The target was a DUF922 domain-containing protein from Segetibacter, possibly a single domain of it: MKAFFIVACISTFVTHSFAQDSRIIWNDKQPLQWFDFAGPVNDTSVFDAESFAEVKFTYTFKSPTDFYFDVFANFHKNLSWYKKEYQSEALLKHEQLHFDIAGLYSKRLKAAFDNYQYSNNYKNEIQQIFNEKKIEYHLMQKQYDEETNHSLNKERQKDWEKYIHEQLNETGLQFNVVKK

The starting design was a 64-residue minibinder: MKKKSTYSWSKGYLPNDDGSLSKATKMTEYNEDGDPVYYYYFPYDDDDDDNSYSFIMAFRRKRR

Folding the sequences together gives this model.
């Protein structure tokens, strides 16, 4: 919606942050709900919904031995949208799993960073680790859509839900048990 | 489609929590029919101001 977007930009000059949280950090306790898809609806799109997920890290360098990473995945509420006439539990599960894959890759990226050994070239090396995980993440997201036919293959959807939930659990177990 | 995707690059903007806009590189992936199927955003102004990196991918569901 063009007018809504313009109003949001104007509100920025009042220096008041919106009271609403525009992002949800991925976690295993807070499933998405349709009201979280708060972005302007594109009524002319052939798509019924669009979700925006982010994988982000920050690092804090204090010394070669005091160096750590924060890694997480975000759902962007103000970019994500759905058409009310097409909302369904099945579509919501499909969009939820897109976000779950982002969550999985935030955990995988964190694990890769935890194995990283400091060097004087760390800025380039951590960016390279990030780029490698980004490629893997994009590939999995596209495979998910291809195999499920963008939510229309409900049997493949169930297979992917099981697979990703197992991967999320296994990543937690591997992180707690093994440092390799 | 088993063929290669095509891509285009453009300027993109993403809203911040305070309603302001951050610059990003936007990449659009197209299928063989020329429809945009994925959007990728790579923020770059925030990298100059802090030690943070991110990417955003937009996922779209199509009714047949």
């Amino acid at each position: 919606m063009k007018a809504f977007f313009i109003v949001a930009c104007i509100s920025t000059f009042v220096t008041h942050s919106f009271a609403q949280d525009s992002r949800i950090i991925w976690n295993d306790k807070q499933p998405l709900q349709w009201f979280d898809f708060a972005g302007p609806v594109n009524d002319t799109s052939v798509f019924d919904a669009e979700s925006f997920a982010e994988v982000k890290f920050t690092y804090t360098f204090k010394s070669p031995t005091d160096f750590y990473f924060d890694v997480f995945a975000n759902f962007h509420k103000n970019l994500s949208w759905y058409k009310k006439e097409y909302q369904s539990e099945a579509l919501l599960k499909h969009e939820q799993l897109h976000f779950d894959i982002a969550g999985l890759y935030s955990k995988r990226l964190k694990a890769a960073f935890d194995n990283y050994q400091y060097s004087n070239n760390y800025k380039n090396e951590i960016q390279q680790i990030f780029n490698e995980k980004k490629i893997e993440y994009h590939l999995m997201q596209k495979q998910y859509d291809e195999e499920t036919n963008h939510s229309l293959n409900k049997e493949r959807q169930k297979d992917w839900e099981k697979y990703i939930h197992e991967q999320l659990n296994e990543t937690g177990l591997q992180f707690n048990v093994v440092k390799k | 489609m088993k063929k290669k995707s095509t891509y285009s690059w453009s300027k993109g903007y993403l809203p911040n929590d305070d309603g302001s806009l951050s610059k990003a590189t936007k990449m659009t992936e197209y299928n063989e029919d020329g429809d945009p199927v994925y959007y990728y955003y790579f923020p770059y102004d925030d990298d100059d101001d802090d030690n943070s990196y991110s990417f955003i991918m937009a996922f779209r569901r199509k009714r047949r």

The site centred on an exposed target strand running from D48 to Y59. The binder's fourth strand paired with it through backbone hydrogen bonds, extending the sheet. On one face, binder Y53, F55, M57 and F59 reached the target's helices, including H98 and the stretch from Q127 to Q141. On the other, binder S54, I56, A58 and R60 lay against target strand residues such as E50, F52 and E54.

All structures and outcomes here were computed, and none was confirmed by experiment. Each variant was compared with the reference, the best design up to that point.

## Variant 1: position 38

The first substitution was Y to Q at position 38, in the binder's third strand, where the tyrosine packed against target K142 and D145 and hydrogen-bonded to D145. Set against the target, the variant showed a predicted loss in affinity. The model could not place it reliably, so any explanation is tentative, but glutamine lacks the ring's broad packing surface.

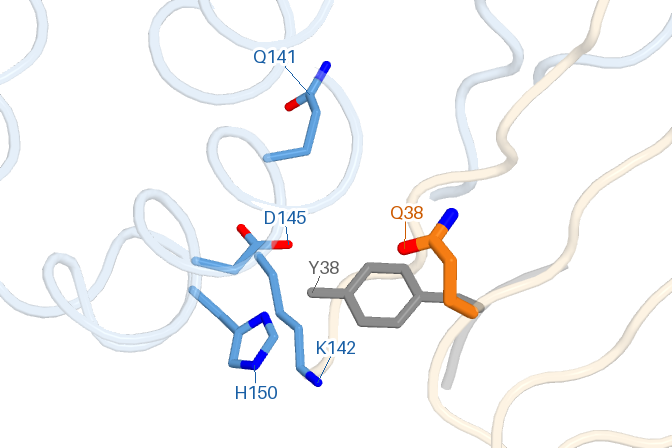
Y to Q at position 38, with the old side chain in gray, the new one in orange, and target K142, D145 and neighbours in blue. These views use one predicted model apiece and draw its polar contacts as dashes; only those that persist from model to model count as bonds in the text.

## Variant 2: position 59

Next came F to P at position 59. The phenylalanine paired its backbone with target S51 and packed on H98 and Q141. The result was a looser predicted binder than the reference. The pose shifted, and proline only grazed target A49 and E50. Proline has no amide hydrogen to donate, so it probably disrupted strand pairing as well as removing the ring.

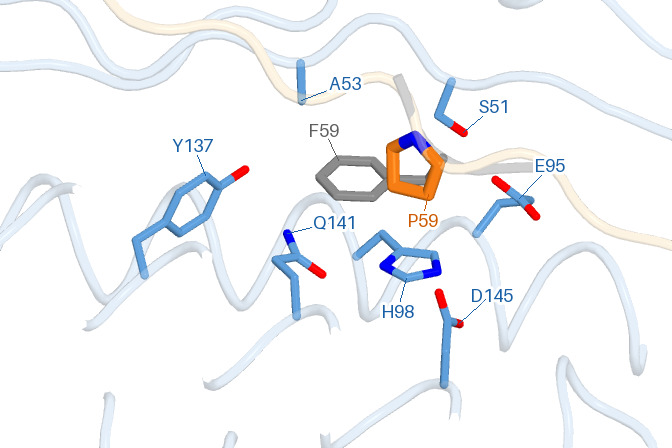
F to P at position 59, near target S51, H98 and Q141.

## Variant 3: position 61

Binder R61 paired its backbone with target D48 and A49, packed on L91, H150 and S151, and hydrogen-bonded to S151. Carrying R to H at position 61, the binder was predicted to bind better, and it became the reference. Histidine gave up S151 but kept the rest, adding packing on target H94, E95 and H98 and hydrogen bonds to the last two. A compact polar ring apparently suited this recess better than a long, flexible cation.

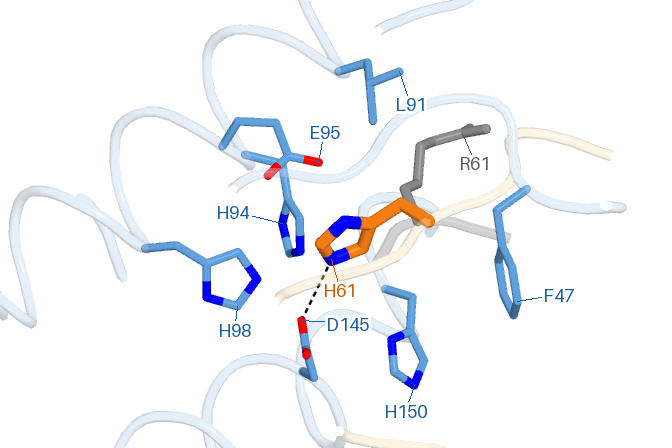
R to H at position 61, among target L91, H94, E95, H98 and H150.

## Variant 4: position 57

Binder M57 paired with the backbone of target A53 and packed on Q141. With M to Q at position 57, the modelled association seemed to deteriorate. Glutamine kept the backbone pairing but lost the packing. Although similar in length, it ends in an amide that is costly to take out of water, which probably suited this spot less than methionine's thioether.

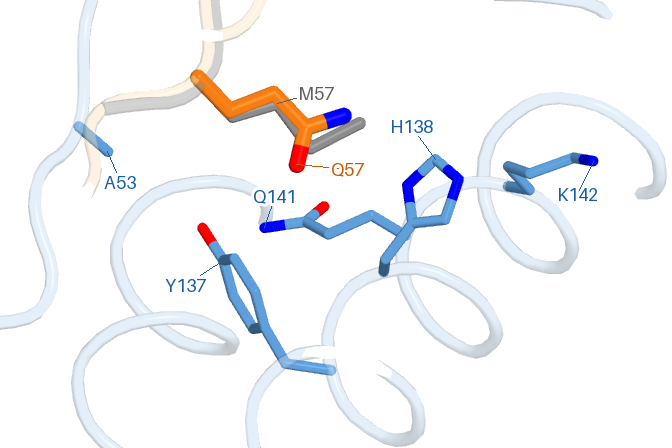
M to Q at position 57, beside target A53 and Q141.

## Variant 5: position 59

F to I at position 59 replaced the ring resting on target H98 and Q141. Judged against the reference, it conferred greatly diminished predicted binding. Isoleucine kept those partners and the pairing with S51, but other contacts went, including binder H61 on target L91 and binder I56 on target H76. A β-branched side chain may have been unable to fill the flat ring's space without unsettling the strand.

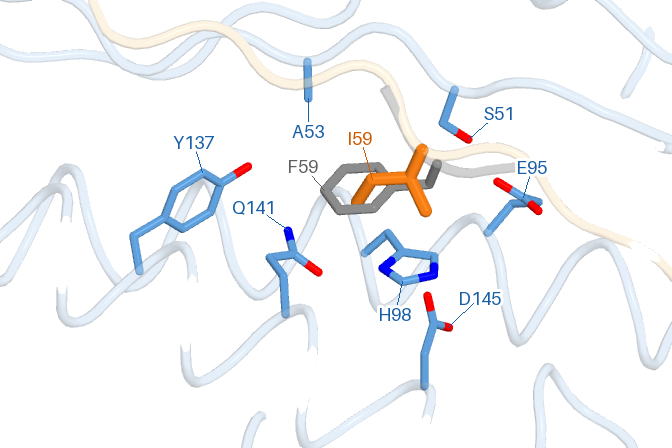
F to I at position 59, near target S51, H98 and Q141.

## Variant 6: position 38

Y to R at position 38 replaced the tyrosine that packed on target K142 and hydrogen-bonded to D145. The variant showed a large loss in computed affinity. Arginine could in principle pair with D145, but no dependable pose emerged. As with glutamine, losing the ring may have mattered, and a positive charge beside K142 could have added to the cost.

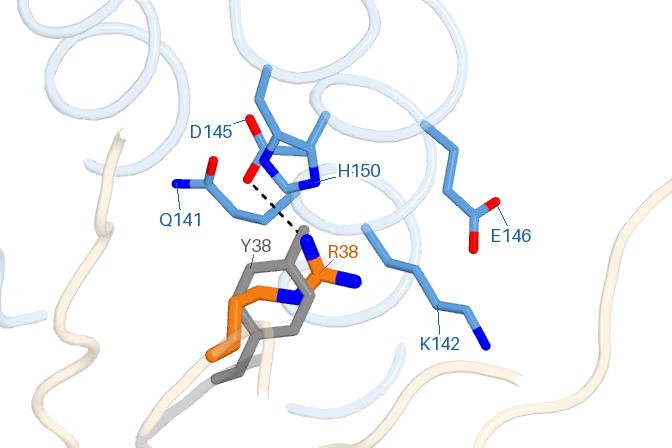
R in place of Y at position 38, near target K142, D145 and E146.

## Variant 7: position 38

Y to F at position 38 removed only the hydroxyl from the residue touching target K142 and D145. This binder was predicted to be looser than the reference. The ring still packed on K142, but the bond to D145 was gone, and new hydrogen bonds elsewhere to target H138 and K142 did not compensate. Together, the substitutions here suggested that both ring and hydroxyl contributed.

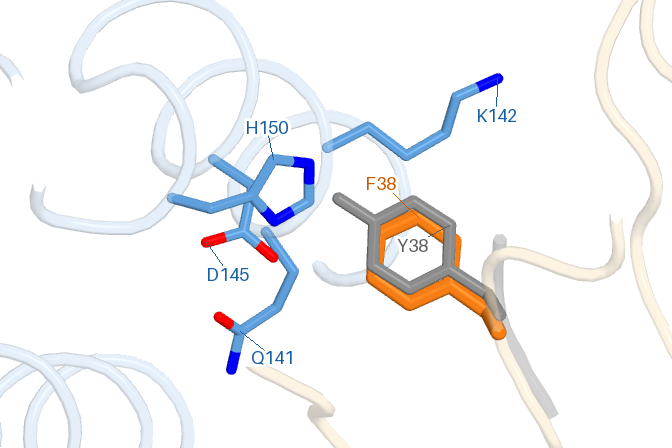
Y to F at position 38, beside target K142 and D145.

## Variant 8: position 51

Binder N51, in the loop before the fourth strand, packed on target Y59 and hydrogen-bonded to its backbone through both main chain and side chain. Carrying N to Y at position 51, the binder was expected to bind worse. Tyrosine kept the packing and main-chain pairing but lost the side-chain bond, which may have helped secure this end of the strand.

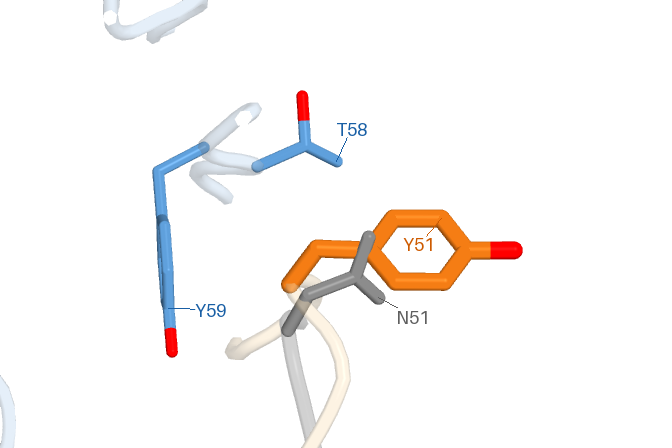
N to Y at position 51, next to target T58 and Y59.

## Variant 9: position 51

With N to W at position 51, replacing the same asparagine against target Y59, the predicted association seemed to weaken. Tryptophan kept only the main-chain pairing, without even packing on Y59. Neither aromatic reproduced the side-chain bond, so a small amide was probably more useful here than extra surface.

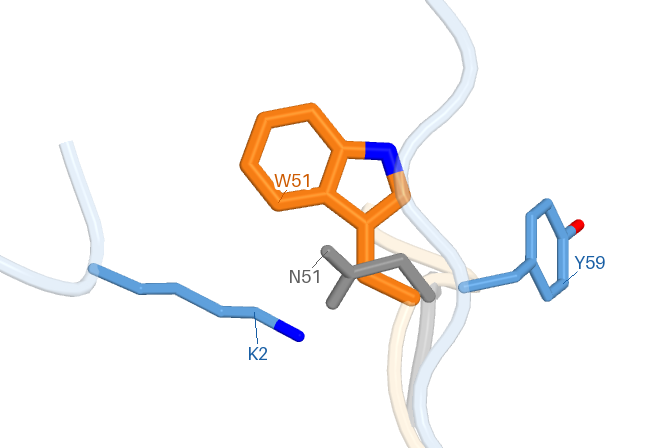
N to W at position 51, with target K2 and Y59.

## Variant 10: position 64

The binder's C-terminal R64 had no persistent contact with the target. Relative to the reference, R to T at position 64 conferred diminished modelled binding. Threonine just brushed target L152, while binder F55 lost its packing on target V55. The local contacts did not explain the result.

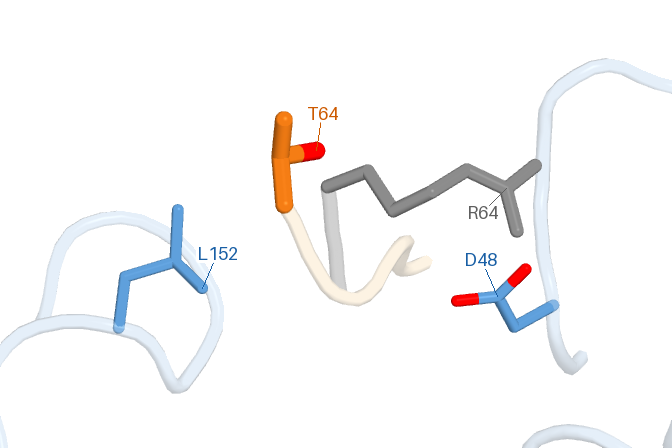
R to T at position 64, near target D48 and L152.

## Variant 11: position 17

D to E at position 17 lengthened a binder loop residue that hydrogen-bonded to target S22 and formed a salt bridge with R23. The variant showed a drop in predicted affinity. Glutamate kept the salt bridge and packed on R23 but lost S22. The extra methylene probably carried the carboxylate out of position for the serine.

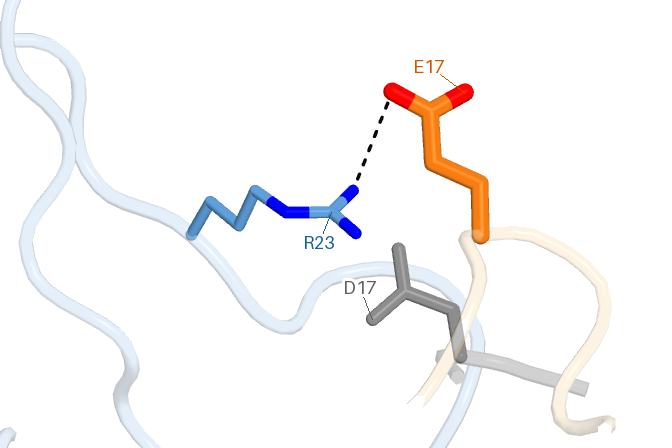
D to E at position 17, beside target R23, with the old binder laid onto the new pose.

## Variant 12: position 64

R to F at position 64 replaced the terminal arginine, which had no stable partner on the target. The resulting binder was computed to be looser than the reference, even though phenylalanine packed on target L152. Both replacements here removed a positive charge near target D48, which might have mattered, but no contact established this.

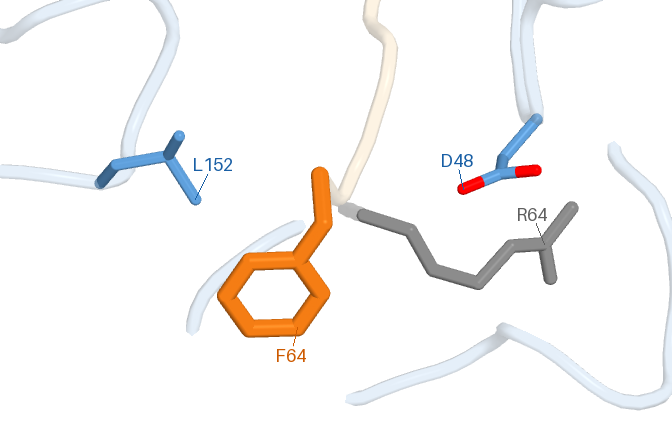
R to F at position 64, near target D48 and L152.

## Variant 13: position 14

Binder L14, in the first strand, only grazed target L79. Carrying L to V at position 14, the binder was predicted to bind less well. The shorter valine made no lasting target contact. So marginal a loss hardly explained the outcome, and an effect on the binder's own packing was also possible.

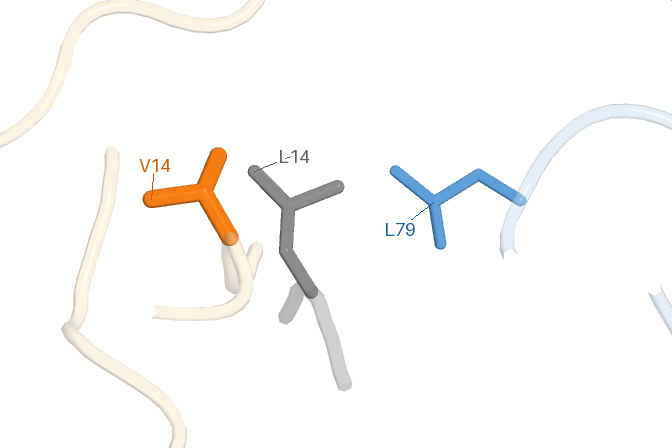
L to V at position 14, near target L79.

## Variant 14: position 53

Binder Y53 paired with the backbone of target F57 and packed on F57, Q127 and F130. With Y to D at position 53, the computed association appeared to deteriorate. Aspartate kept the pairing, still touched both phenylalanines and hydrogen-bonded to Q127. A small, charged side chain was probably a poor replacement for a ring in this aromatic patch.

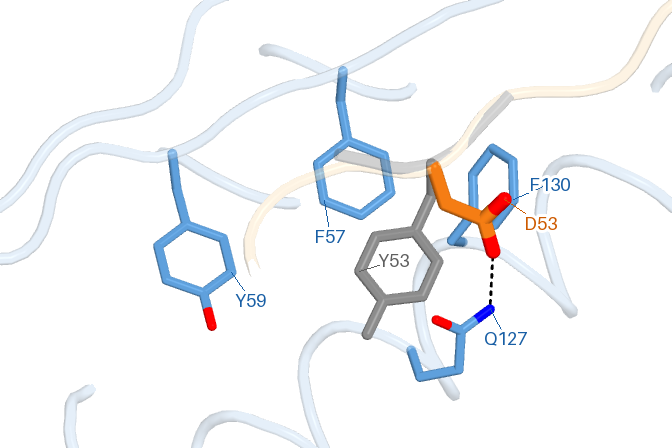
Y to D at position 53, among target F57, Y59, Q127 and F130.

## Variant 15: position 59

F to L at position 59 again replaced the ring against target H98 and Q141. Judged against the reference, it conferred weaker predicted binding. Leucine retained those contacts and the S51 pairing, but binder H61 lost its hold on target H98. The penalty was smaller than isoleucine's, yet every replacement here lost ground, suggesting that the ring's shape mattered beyond its hydrophobicity.

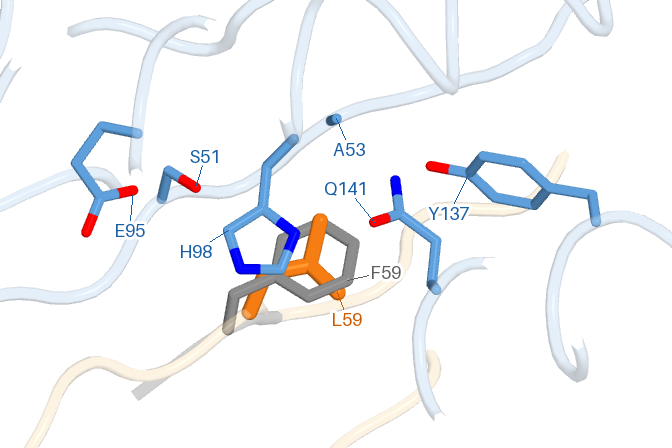
F to L at position 59, near target S51, H98 and Q141.

## Variant 16: position 58

A to V at position 58 enlarged a fourth-strand residue that packed on target E50 and F52. The variant showed a large gain in predicted affinity and became the reference. Valine kept both partners, binder R60 formed a salt bridge with target E50, and binder D17 lost its bridge to target R23. The E50 bridge had also appeared in several losing variants, so it was unlikely to be the whole explanation. More probably, valine covered F52 more fully and, being β-branched, steadied the strand.

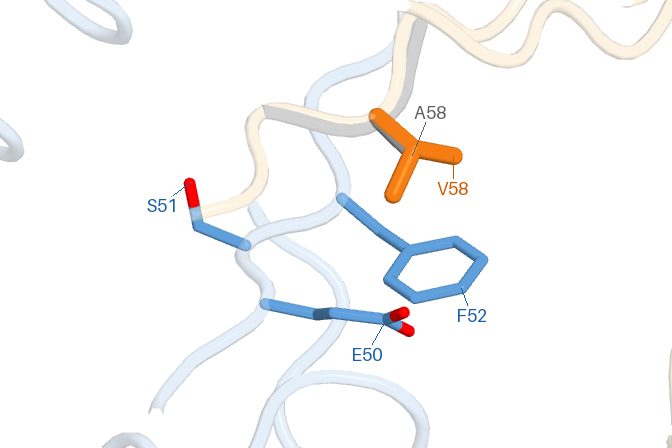
A to V at position 58, against target E50, S51 and F52.

## What the target wants

The best design combined R to H at position 61 with A to V at position 58 and was predicted to bind far better than the start: MKKKSTYSWSKGYLPNDDGSLSKATKMTEYNEDGDPVYYYYFPYDDDDDDNSYSFIMVFRHKRR

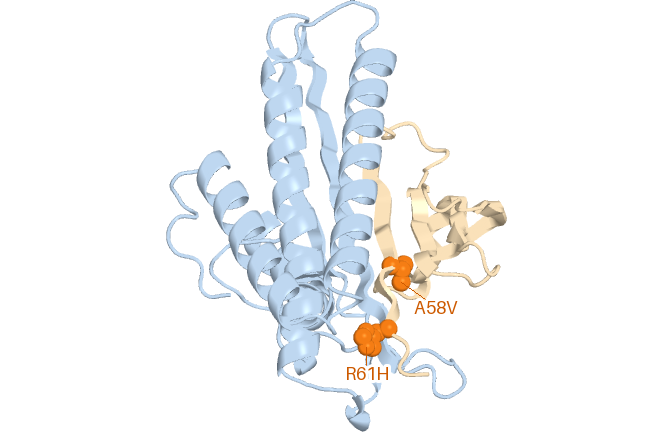
The final complex, with the target in pale blue, the binder in pale orange and the side chains that differ from the start as orange spheres.

The predictions favored unbroken backbone pairing with the target's exposed strand, through binder positions 51, 53, 55, 57, 59 and 61. Facing the helices, they favored tyrosine at 53 against target F57 and F130, methionine at 57 and phenylalanine at 59 against H98 and Q141. Binder F55 also packed on this face but was never varied. Histidine was preferred to arginine at 61, although its hydrogen bonds to target E95 and H98 did not persist in the final model, where its side chain packed on L91. On the opposite face, valine at 58 suited target E50 and F52.

Around the edges, the predictions favored specific polar groups: tyrosine at 38 for target K142 and D145, asparagine at 51 for the Y59 backbone, and aspartate at 17 for S22. Binder L14 and R64 were also best kept, for unclear reasons. The changes to avoid were proline in the pairing strand, aliphatic replacements at 59, polar replacements at 53 or 57, bulky aromatics at 51 and, particularly, arginine at 38.